The target is 5388_t:CDS:1 from Ambispora, possibly one domain of the protein.

Target sequence: MSFRLPYLLPIVTLIHSPTCATSIKALNILKSAKTASLDAFDIDIIDCTQQEVTKDQLVTIAEYLGNDFKQVLKKSSEDINSTVVQEKNTQNRSHEKIGEEFMPKTVDQFVNLVKGNPWSLRPPILVDWNKGHAMAVRQPEKINDFLIDLGYMRK

Starting nanobody, numbered sequentially along the chain: QVQLVESGGGSVQAGGSLRLSCAASGSTSSIDAMGWFRQAPGKEREGVAALFPDVDYTYYADSVKGRFTVSLDNAKNTVYLQMNSLKPEDTALYYCAATTNLTDDLLDPDSYSYWGQGTQVTVSA

In silico complex, binder last:
């Protein structure tokens, strides 16, 4: 029987918001998956309401997501002529969204947008920096498939 | 199809405690999240506490953290808000809210579909 130190385990990073329902469900599924895998990986949490996601991390996330990188932005469905669309009755920055015509078309535009508007990033985002995979989590139950594909869980 | 009825409001001196109740009826098995909100005169409705029963998760606004506790009695379909160390700033009309399939912000009033009529809490200096 081999002994493994916890800090040597693969790390799955969750870019997380503690006030976002989908992100809370995602974290719960990750914790359950860690237990079910007999601790085959560690969970790293970036609370994007308290910590900035760095420029290098944003570039890497966008590269991993490819054509899907726009899915990690809070996008308005309305044709409104501004970078940030403030929904009615918003003292809460979680209502802010990116106007349709300001959606980035390149990774550089994406990174600049998020660095200038950190609240525009839409958690949860799952990232494996070592294996080079990311997921814009919309259906938290899909997290198990992601972990299986990474080899951290059995079917 | 969900009906919510709050109770337990009243007047209390600063430093006192109150327990609010929210009884849910109707299609309660479809409820994904429940929350407490409040509105002081001349102010916007704000989130106070939220509860996600299926994942045993609770969240509190910074202004009430450590003083307020939300809990659920499944047998009675009733959510409680225990309010301790009350301050005059806590004076407001308190609302219970519920919704199905919550994907957005837990403390955003716009995320919730069902509302009670509210119960008044008044805290005197």
């Amino acid at each position: 029987m081999s002994f493994r130190l916890p800090y040597l385990l693969p790390i799955v990073t969750l870019i997380h918001s503690p006030t976002c329902a989908t992100s809370i469900k995602a974290l719960n599924i990750l914790k359950s998956a860690k237990t079910a895998s007999l601790d085959a990986f560690d969970i790293d949490i970036i609370d994007c309401t308290q910590q900035e996601v760095t420029k290098d991390q944003l570039v890497t996330i966008a590269e991993y997501l490819g054509n899907d990188f726009k899915q990690v932005l809070k996008k308005s469905s309305e044709d409104i002529n501004s970078t940030v669309v403030q929904e009615k009755n918003t003292q809460n920055r979680s209502h802010e969204k990116i106007g349709e015509e300001f959606m980035p078309k390149t990774v550089d535009q994406f990174v600049n947008l998020v660095k200038g508007n950190p609240w525009s990033l839409r958690p949860p985002i799952l990232v494996d920096w070592n294996k080079g995979h990311a997921m814009a989590v919309r259906q938290p139950e899909k997290i198990n498939d992601f972990l299986i594909d990474l080899g951290y869980m059995r079917k | 199809q969900v009906q919510l009825v709050e109770s337990g409001g009243g007047s209390v001196q600063a430093g006192g405690s109150l327990r609010l109740s929210c009884a849910a009826s109707g299609s309660t098995s479809s409820i994904d999240a429940m929350g407490w909100f409040r509105q002081a005169p001349g102010k916007e409705r704000e989130g106070v506490a939220a509860l996600f029963p299926d994942v045993d998760y609770t969240y509190y606004a910074d202004s009430v953290k450590g003083r307020f506790t939300v809990s659920l009695d499944n047998a009675k379909n009733t959510v409680y808000l225990q309010m301790n160390s009350l301050k005059p700033e806590d004076t407001a009309l308190y609302y219970c809210a519920a919704t199905t399939n919550l994907t957005d912000d837990l403390l955003d009033p716009d995320s919730y579909s069902y509302w009670g009529q509210g119960t008044q809490v008044t805290v005197s200096a």

The structures and binding effects described here may be plausible, but all are computed and none is measured.

What does the swap L106I do to the nanobody? Predicted affinity rises, and this variant becomes the best design so far. In CDR3, leucine 106 lies against target T19 and I24 and forms a backbone hydrogen bond with T19. Isoleucine keeps all of this and also reaches target A21, although binder F52 loses touch with I24. Branching closer to the backbone seems to suit this small, largely nonpolar patch.

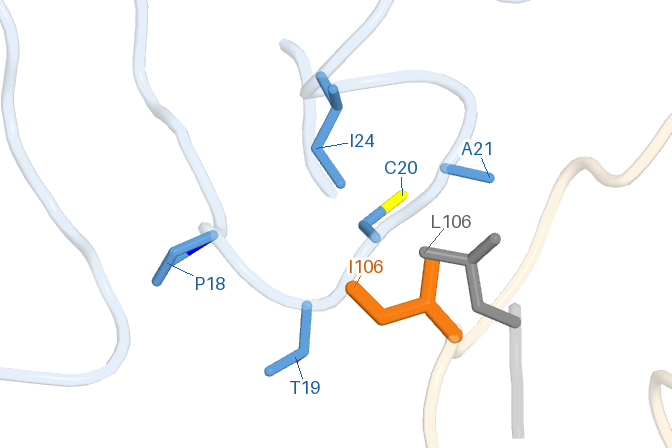
L106I beside target T19, A21 and I24, with the old side chain gray, the new one orange and target residues blue. The close-ups each come from a single predicted structure, whose polar contacts are dashed; the text goes by what most predictions agree on, which may be fewer bonds.

How does Y59T fare in CDR2? Predicted binding is greatly reduced. The tyrosine rests against target P18 and T19, whereas the threonine variant cannot be placed reliably on the target. Aromatic rings stack well on proline, and threonine is probably too short to cover the same surface.

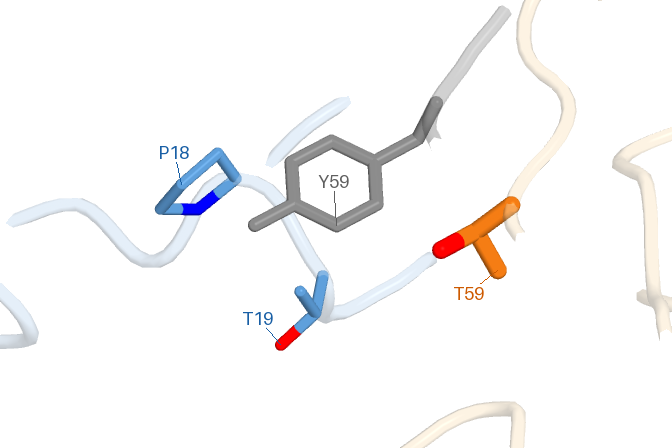
Y59T with target P18 and T19.

What comes of F52E+L102R? Predicted affinity falls steeply. Binder F52, in CDR2, touches target A21 and K25, while L102, in CDR3, touches A21 and hydrogen-bonds to K25 through its backbone. With both replaced, no dependable binding position emerges. Charged groups may be poor substitutes for the nonpolar cover around A21, but the loss cannot be assigned to either swap.

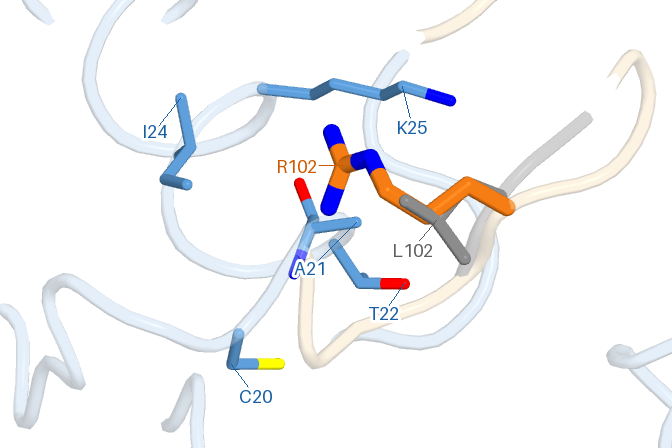
L102R overlaid on the earlier design's pose, near target A21, T22 and K25.

And F52R on its own? Predicted binding is again much reduced. The phenylalanine's contacts with target A21 and K25 give way to an uncertain arrangement of the whole complex. Arginine would bring a positive charge near that lysine and a very polar group near the alanine, either of which could be costly.

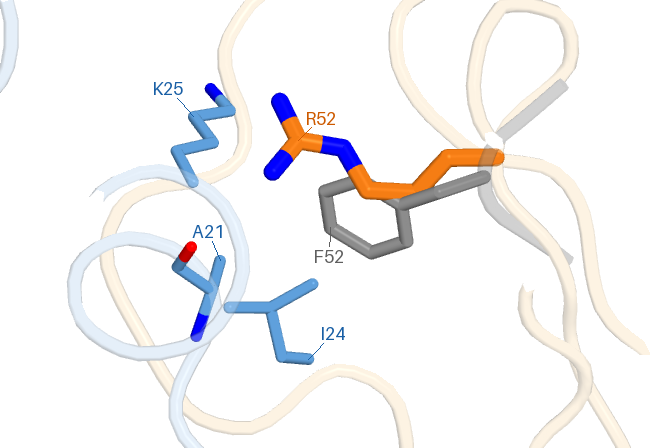
F52R overlaid on the earlier design's pose, with target A21, I24 and K25.

What happens with I106R? The result is a large fall in predicted affinity. Isoleucine fits among target T19, A21 and I24, but with arginine the nanobody has no well-defined placement. A long, charged side chain probably cannot fit there while leaving the backbone close enough to bond with T19.

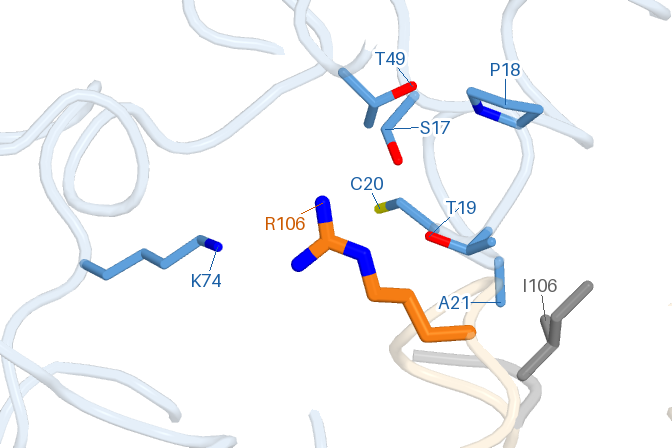
I106R overlaid on the earlier design's pose, near target P18, T19 and A21.

Where does T103P+D108S lead? Predicted binding is reduced. Binder T103 hydrogen-bonds to target T22 through its backbone, while proline instead touches A21 and bonds to its backbone. The nanobody shifts: its L102 and D104 lose hydrogen bonds to target K25 and A21 respectively, even as its D54 gains a salt bridge to K25. Neither residue at 108 holds a steady contact here. Proline is rigid and lacks a backbone NH, so it may disturb this stretch of CDR3, though its effect is not isolated.

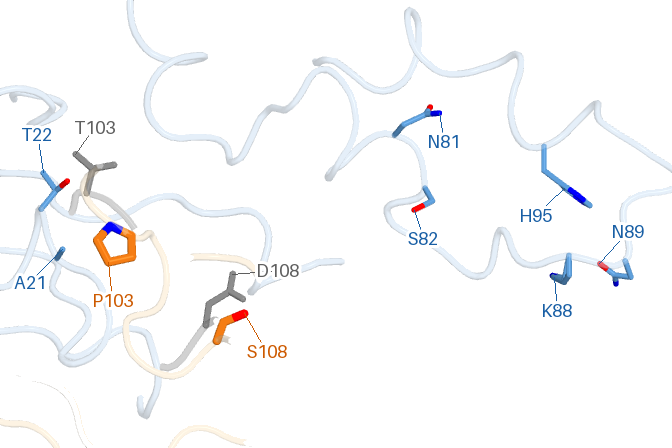
T103P+D108S with target residues including A21, T22 and H95.

How does the pair Y57F+S111V turn out? Predicted affinity falls sharply, and the variant's position on the target is uncertain. Y57, in CDR2, lies against target I24 and hydrogen-bonds to the backbone of P18, while binder S111 has no lasting contact. Losing the tyrosine hydroxyl is a plausible cause, but valine at 111 could also alter the shape of CDR3.

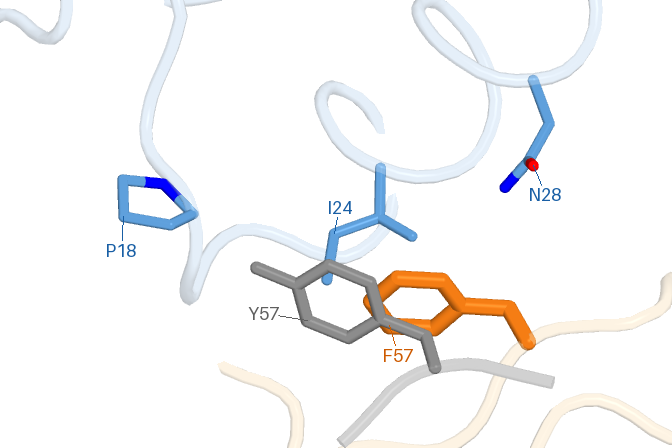
Y57F with target P18, I24 and N28.

What is the effect of T103W? Predicted binding is reduced by a wide margin. Tryptophan touches target T22, K25 and P140 and keeps one hydrogen bond to T22, but threonine's backbone-to-backbone bond with that residue is gone. The bulky ring may keep the two main chains from meeting properly, and the added contact evidently does not compensate.

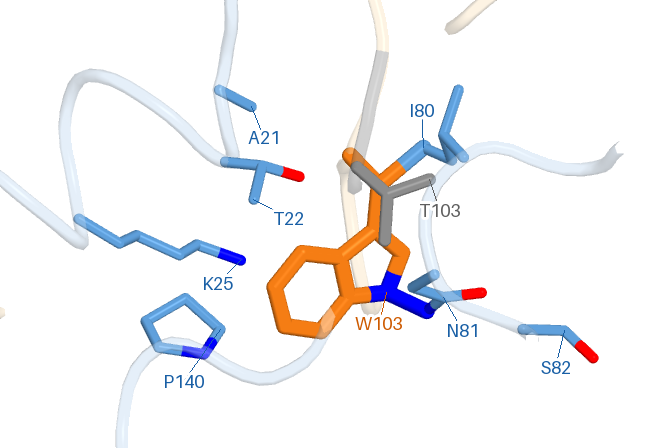
T103W with target residues including T22, K25 and P140.

What about L102A+S113F? Predicted affinity falls. Alanine preserves the backbone hydrogen bond to target K25 but loses leucine's contact with A21. Nearby, binder F52 moves from target K25 to I24, and binder T103 loses its backbone-to-backbone bond with target T22. Position 113 has no steady contact either way, so lost bulk at 102 is the likelier, though unproven, explanation.

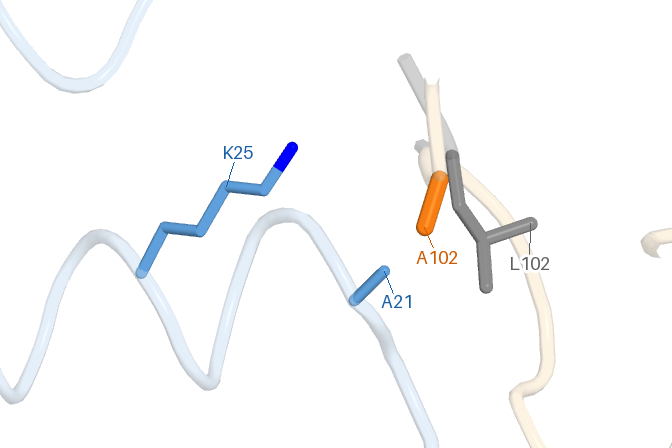
L102A with target A21 and K25.

How does the design respond to I106D? Its predicted affinity falls a long way, and no trustworthy placement is found. Aspartate would put a negative charge where isoleucine meets target T19, A21 and I24. None of these offers a countercharge, so shielding it from water is probably expensive.

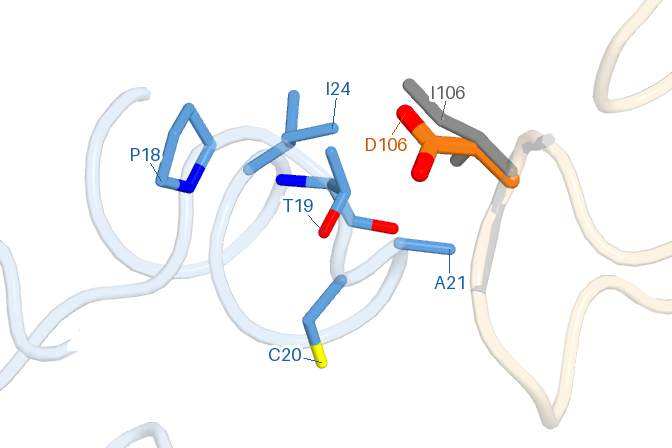
I106D overlaid on the earlier design's pose, with target T19, A21 and I24.

What does I106T+D110N bring? Predicted binding is strongly reduced. Threonine retains the backbone bond to target T19, adds another hydrogen bond to that backbone and still touches T19 and A21, but it no longer reaches I24. The nanobody shifts, with its F52 meeting target I24 and its D105 bonding to target S94. Position 110 has no steady contact before or after. This suggests that extra hydrogen bonds cannot replace nonpolar bulk at 106, although D110N may contribute.

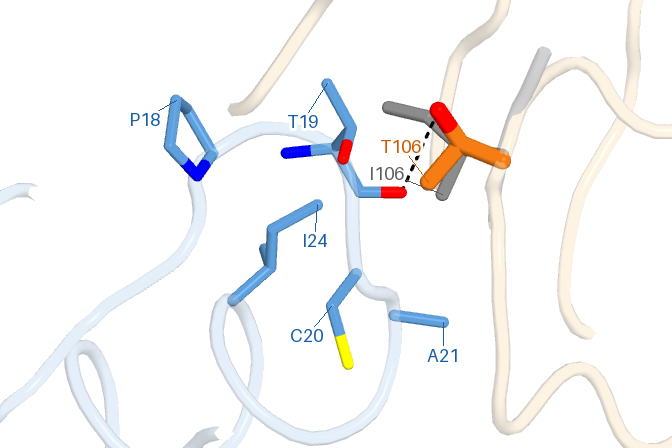
I106T with target T19, A21 and I24.

How does V55S+I106A compare with the best design so far? Predicted affinity falls heavily. V55, in CDR2, rests on target N28, and I106 spans target T19, A21 and I24. With both shortened, the complex has no reliable arrangement. Each swap removes nonpolar surface, and either or both could be responsible.

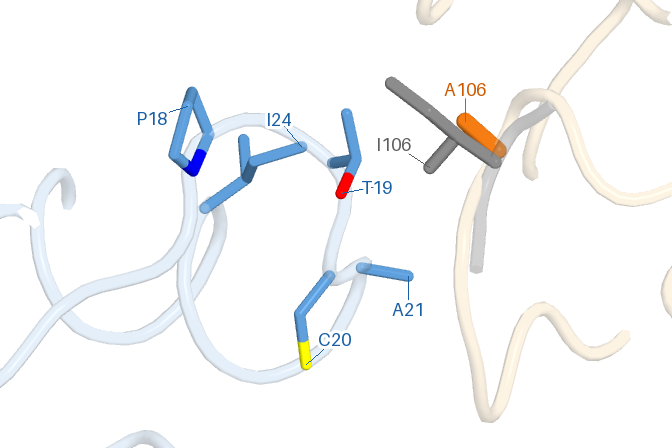
I106A overlaid on the earlier design's pose, with target T19, A21 and I24.

What follows from F52L+N101S? Predicted binding is improved, and both swaps join L106I in the best design so far. The nanobody shifts, and leucine only grazes target I24 and K25, where phenylalanine lay against A21 and K25. In CDR3, serine gives up asparagine's faint contact with K25. These lighter contacts do not explain the gain. Smaller side chains may let the loops settle better, but neither swap can be credited alone.

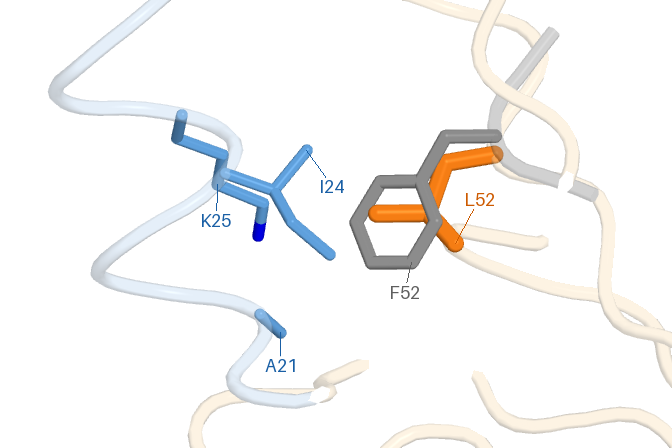
F52L with target A21, I24 and K25.

What does Y59E+D108A do on this background? Predicted affinity falls. Glutamate only brushes target T19, where tyrosine covered P18 and T19, and alanine loses the hydrogen bonds that D108 makes in this design to target S94 and H95. As the nanobody shifts, binder Y57, L102 and I106 lose their hydrogen bonds to target P18, K25 and T19 respectively. Closer contacts from binder L52 and a salt bridge from D54 to target K25 do not make up for this. Both swaps remove interactions, so both may matter.

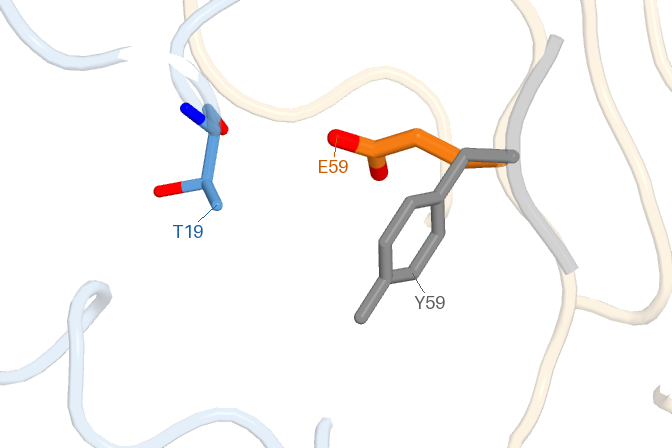
Y59E with target T19, the old binder overlaid on the new pose.

How does D105S+I106H perform? There is a large reduction in predicted binding, with the nanobody's placement left in doubt. Binder D105 lies against target S94, next to I106 and its contacts with target T19, A21 and I24. A flat, polar histidine ring probably fits poorly there, in keeping with the other polar swaps at 106, though D105S may add to the loss.

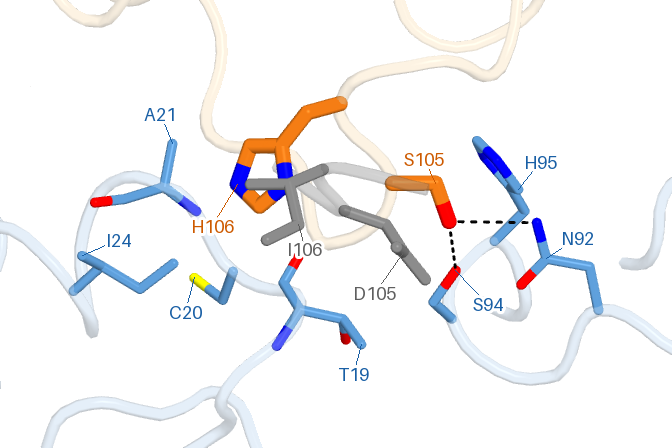
D105S+I106H with target residues including T19, A21, I24 and S94.

What is the outcome of L102M+D110S? Predicted affinity rises, and this variant takes over as the best design so far. Like leucine, methionine touches target A21 and keeps the backbone hydrogen bond to K25. Serine gives up a hydrogen bond that D110 makes to target H95 in the preceding best design. The contacts leave the improvement unexplained. A more flexible side chain at 102 or less negative charge in CDR3 could each help.

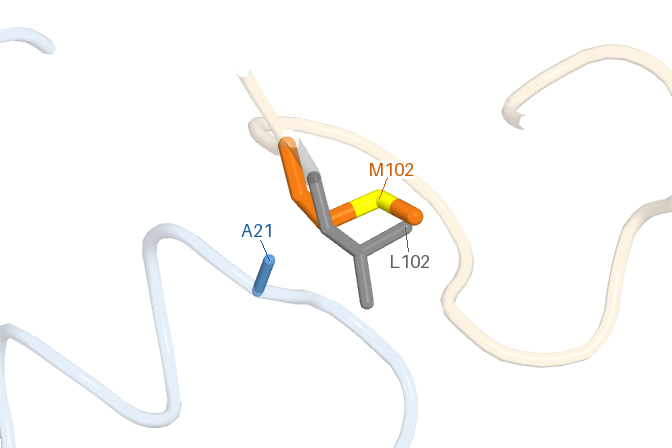
L102M with target A21.

What happens in CDR2 with V55Q+Y57M? Predicted binding is greatly reduced, and no clear binding position remains. Glutamine replaces the compact valine that meets target N28. Methionine might still touch target I24, but it cannot reproduce tyrosine's hydrogen bond to the P18 backbone. Both variants lacking Y57 fare badly, which points to its hydroxyl, although each carries a second swap.

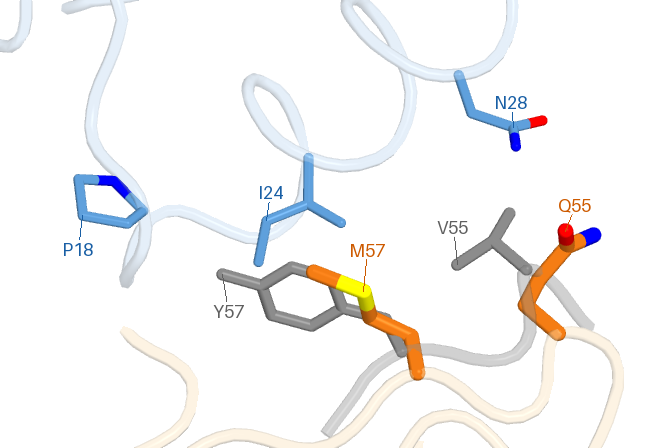
V55Q+Y57M overlaid on the earlier design's pose, with target P18, I24 and N28.

How does Y59H+D105P come out? Predicted affinity falls markedly, and the complex cannot be modelled with confidence. Binder Y59 covers target P18 and T19, while D105 makes only slight contact with target T19 and S94. Histidine offers a smaller, more polar ring, and proline could distort the backbone just before I106. Their effects cannot be separated.

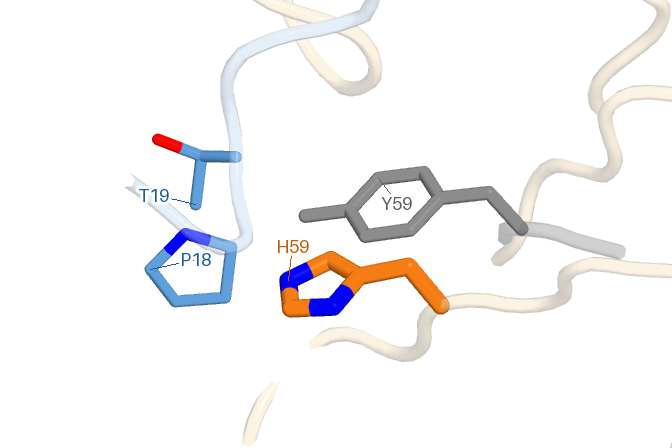
Y59H with target P18 and T19.

Which design is best overall? It carries F52L+N101S+L102M+I106's isoleucine+D110S, that last isoleucine coming from L106I. Its predicted binding is greatly improved over the starting nanobody, and its interface is modelled with confidence.

Final sequence: QVQLVESGGGSVQAGGSLRLSCAASGSTSSIDAMGWFRQAPGKEREGVAALLPDVDYTYYADSVKGRFTVSLDNAKNTVYLQMNSLKPEDTALYYCAATTSMTDDILDPSSYSYWGQGTQVTVSA

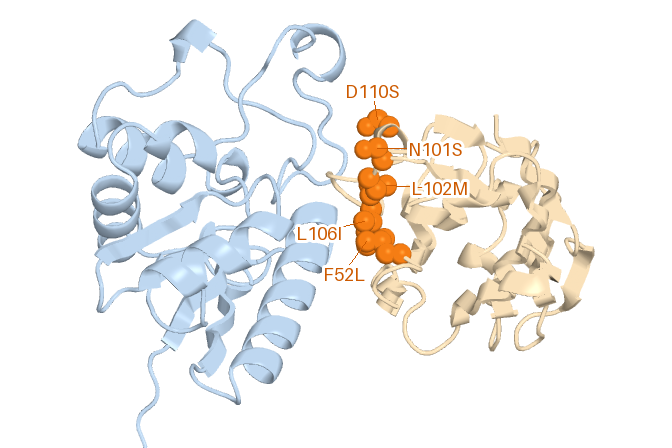
The whole final complex, with the target pale blue, the binder pale orange and side chains that differ from the start as orange spheres.

What does this target want from a binder? The predictions favor nonpolar cover over target P18, T19, A21 and I24, framed by backbone hydrogen bonds. Isoleucine is the preferred residue at binder 106. Leucine at 52 and methionine at 102 also lie against A21 in the final design, though each arrives with a partner swap. In CDR2, the predictions favor keeping Y59 over target P18 and T19, Y57 bonded to the P18 backbone, and V55 against N28.

In CDR3, the backbones of binder 102, 103, 104 and 106 bond to target K25, T22, A21 and T19 respectively, and threonine at 103 appears to suit that arrangement. Binder D32 in CDR1 forms a salt bridge with target K25, and D108 hydrogen-bonds to target H95, although neither is tested alone.

The predictions disfavor charge at binder 52 or 106, a bulky ring at 103 and a short side chain at 59. Less certainly, since the swaps come in pairs, they argue against small or polar residues at 106, alanine at 102, proline at 103 or 105, and losing the hydroxyl at 57.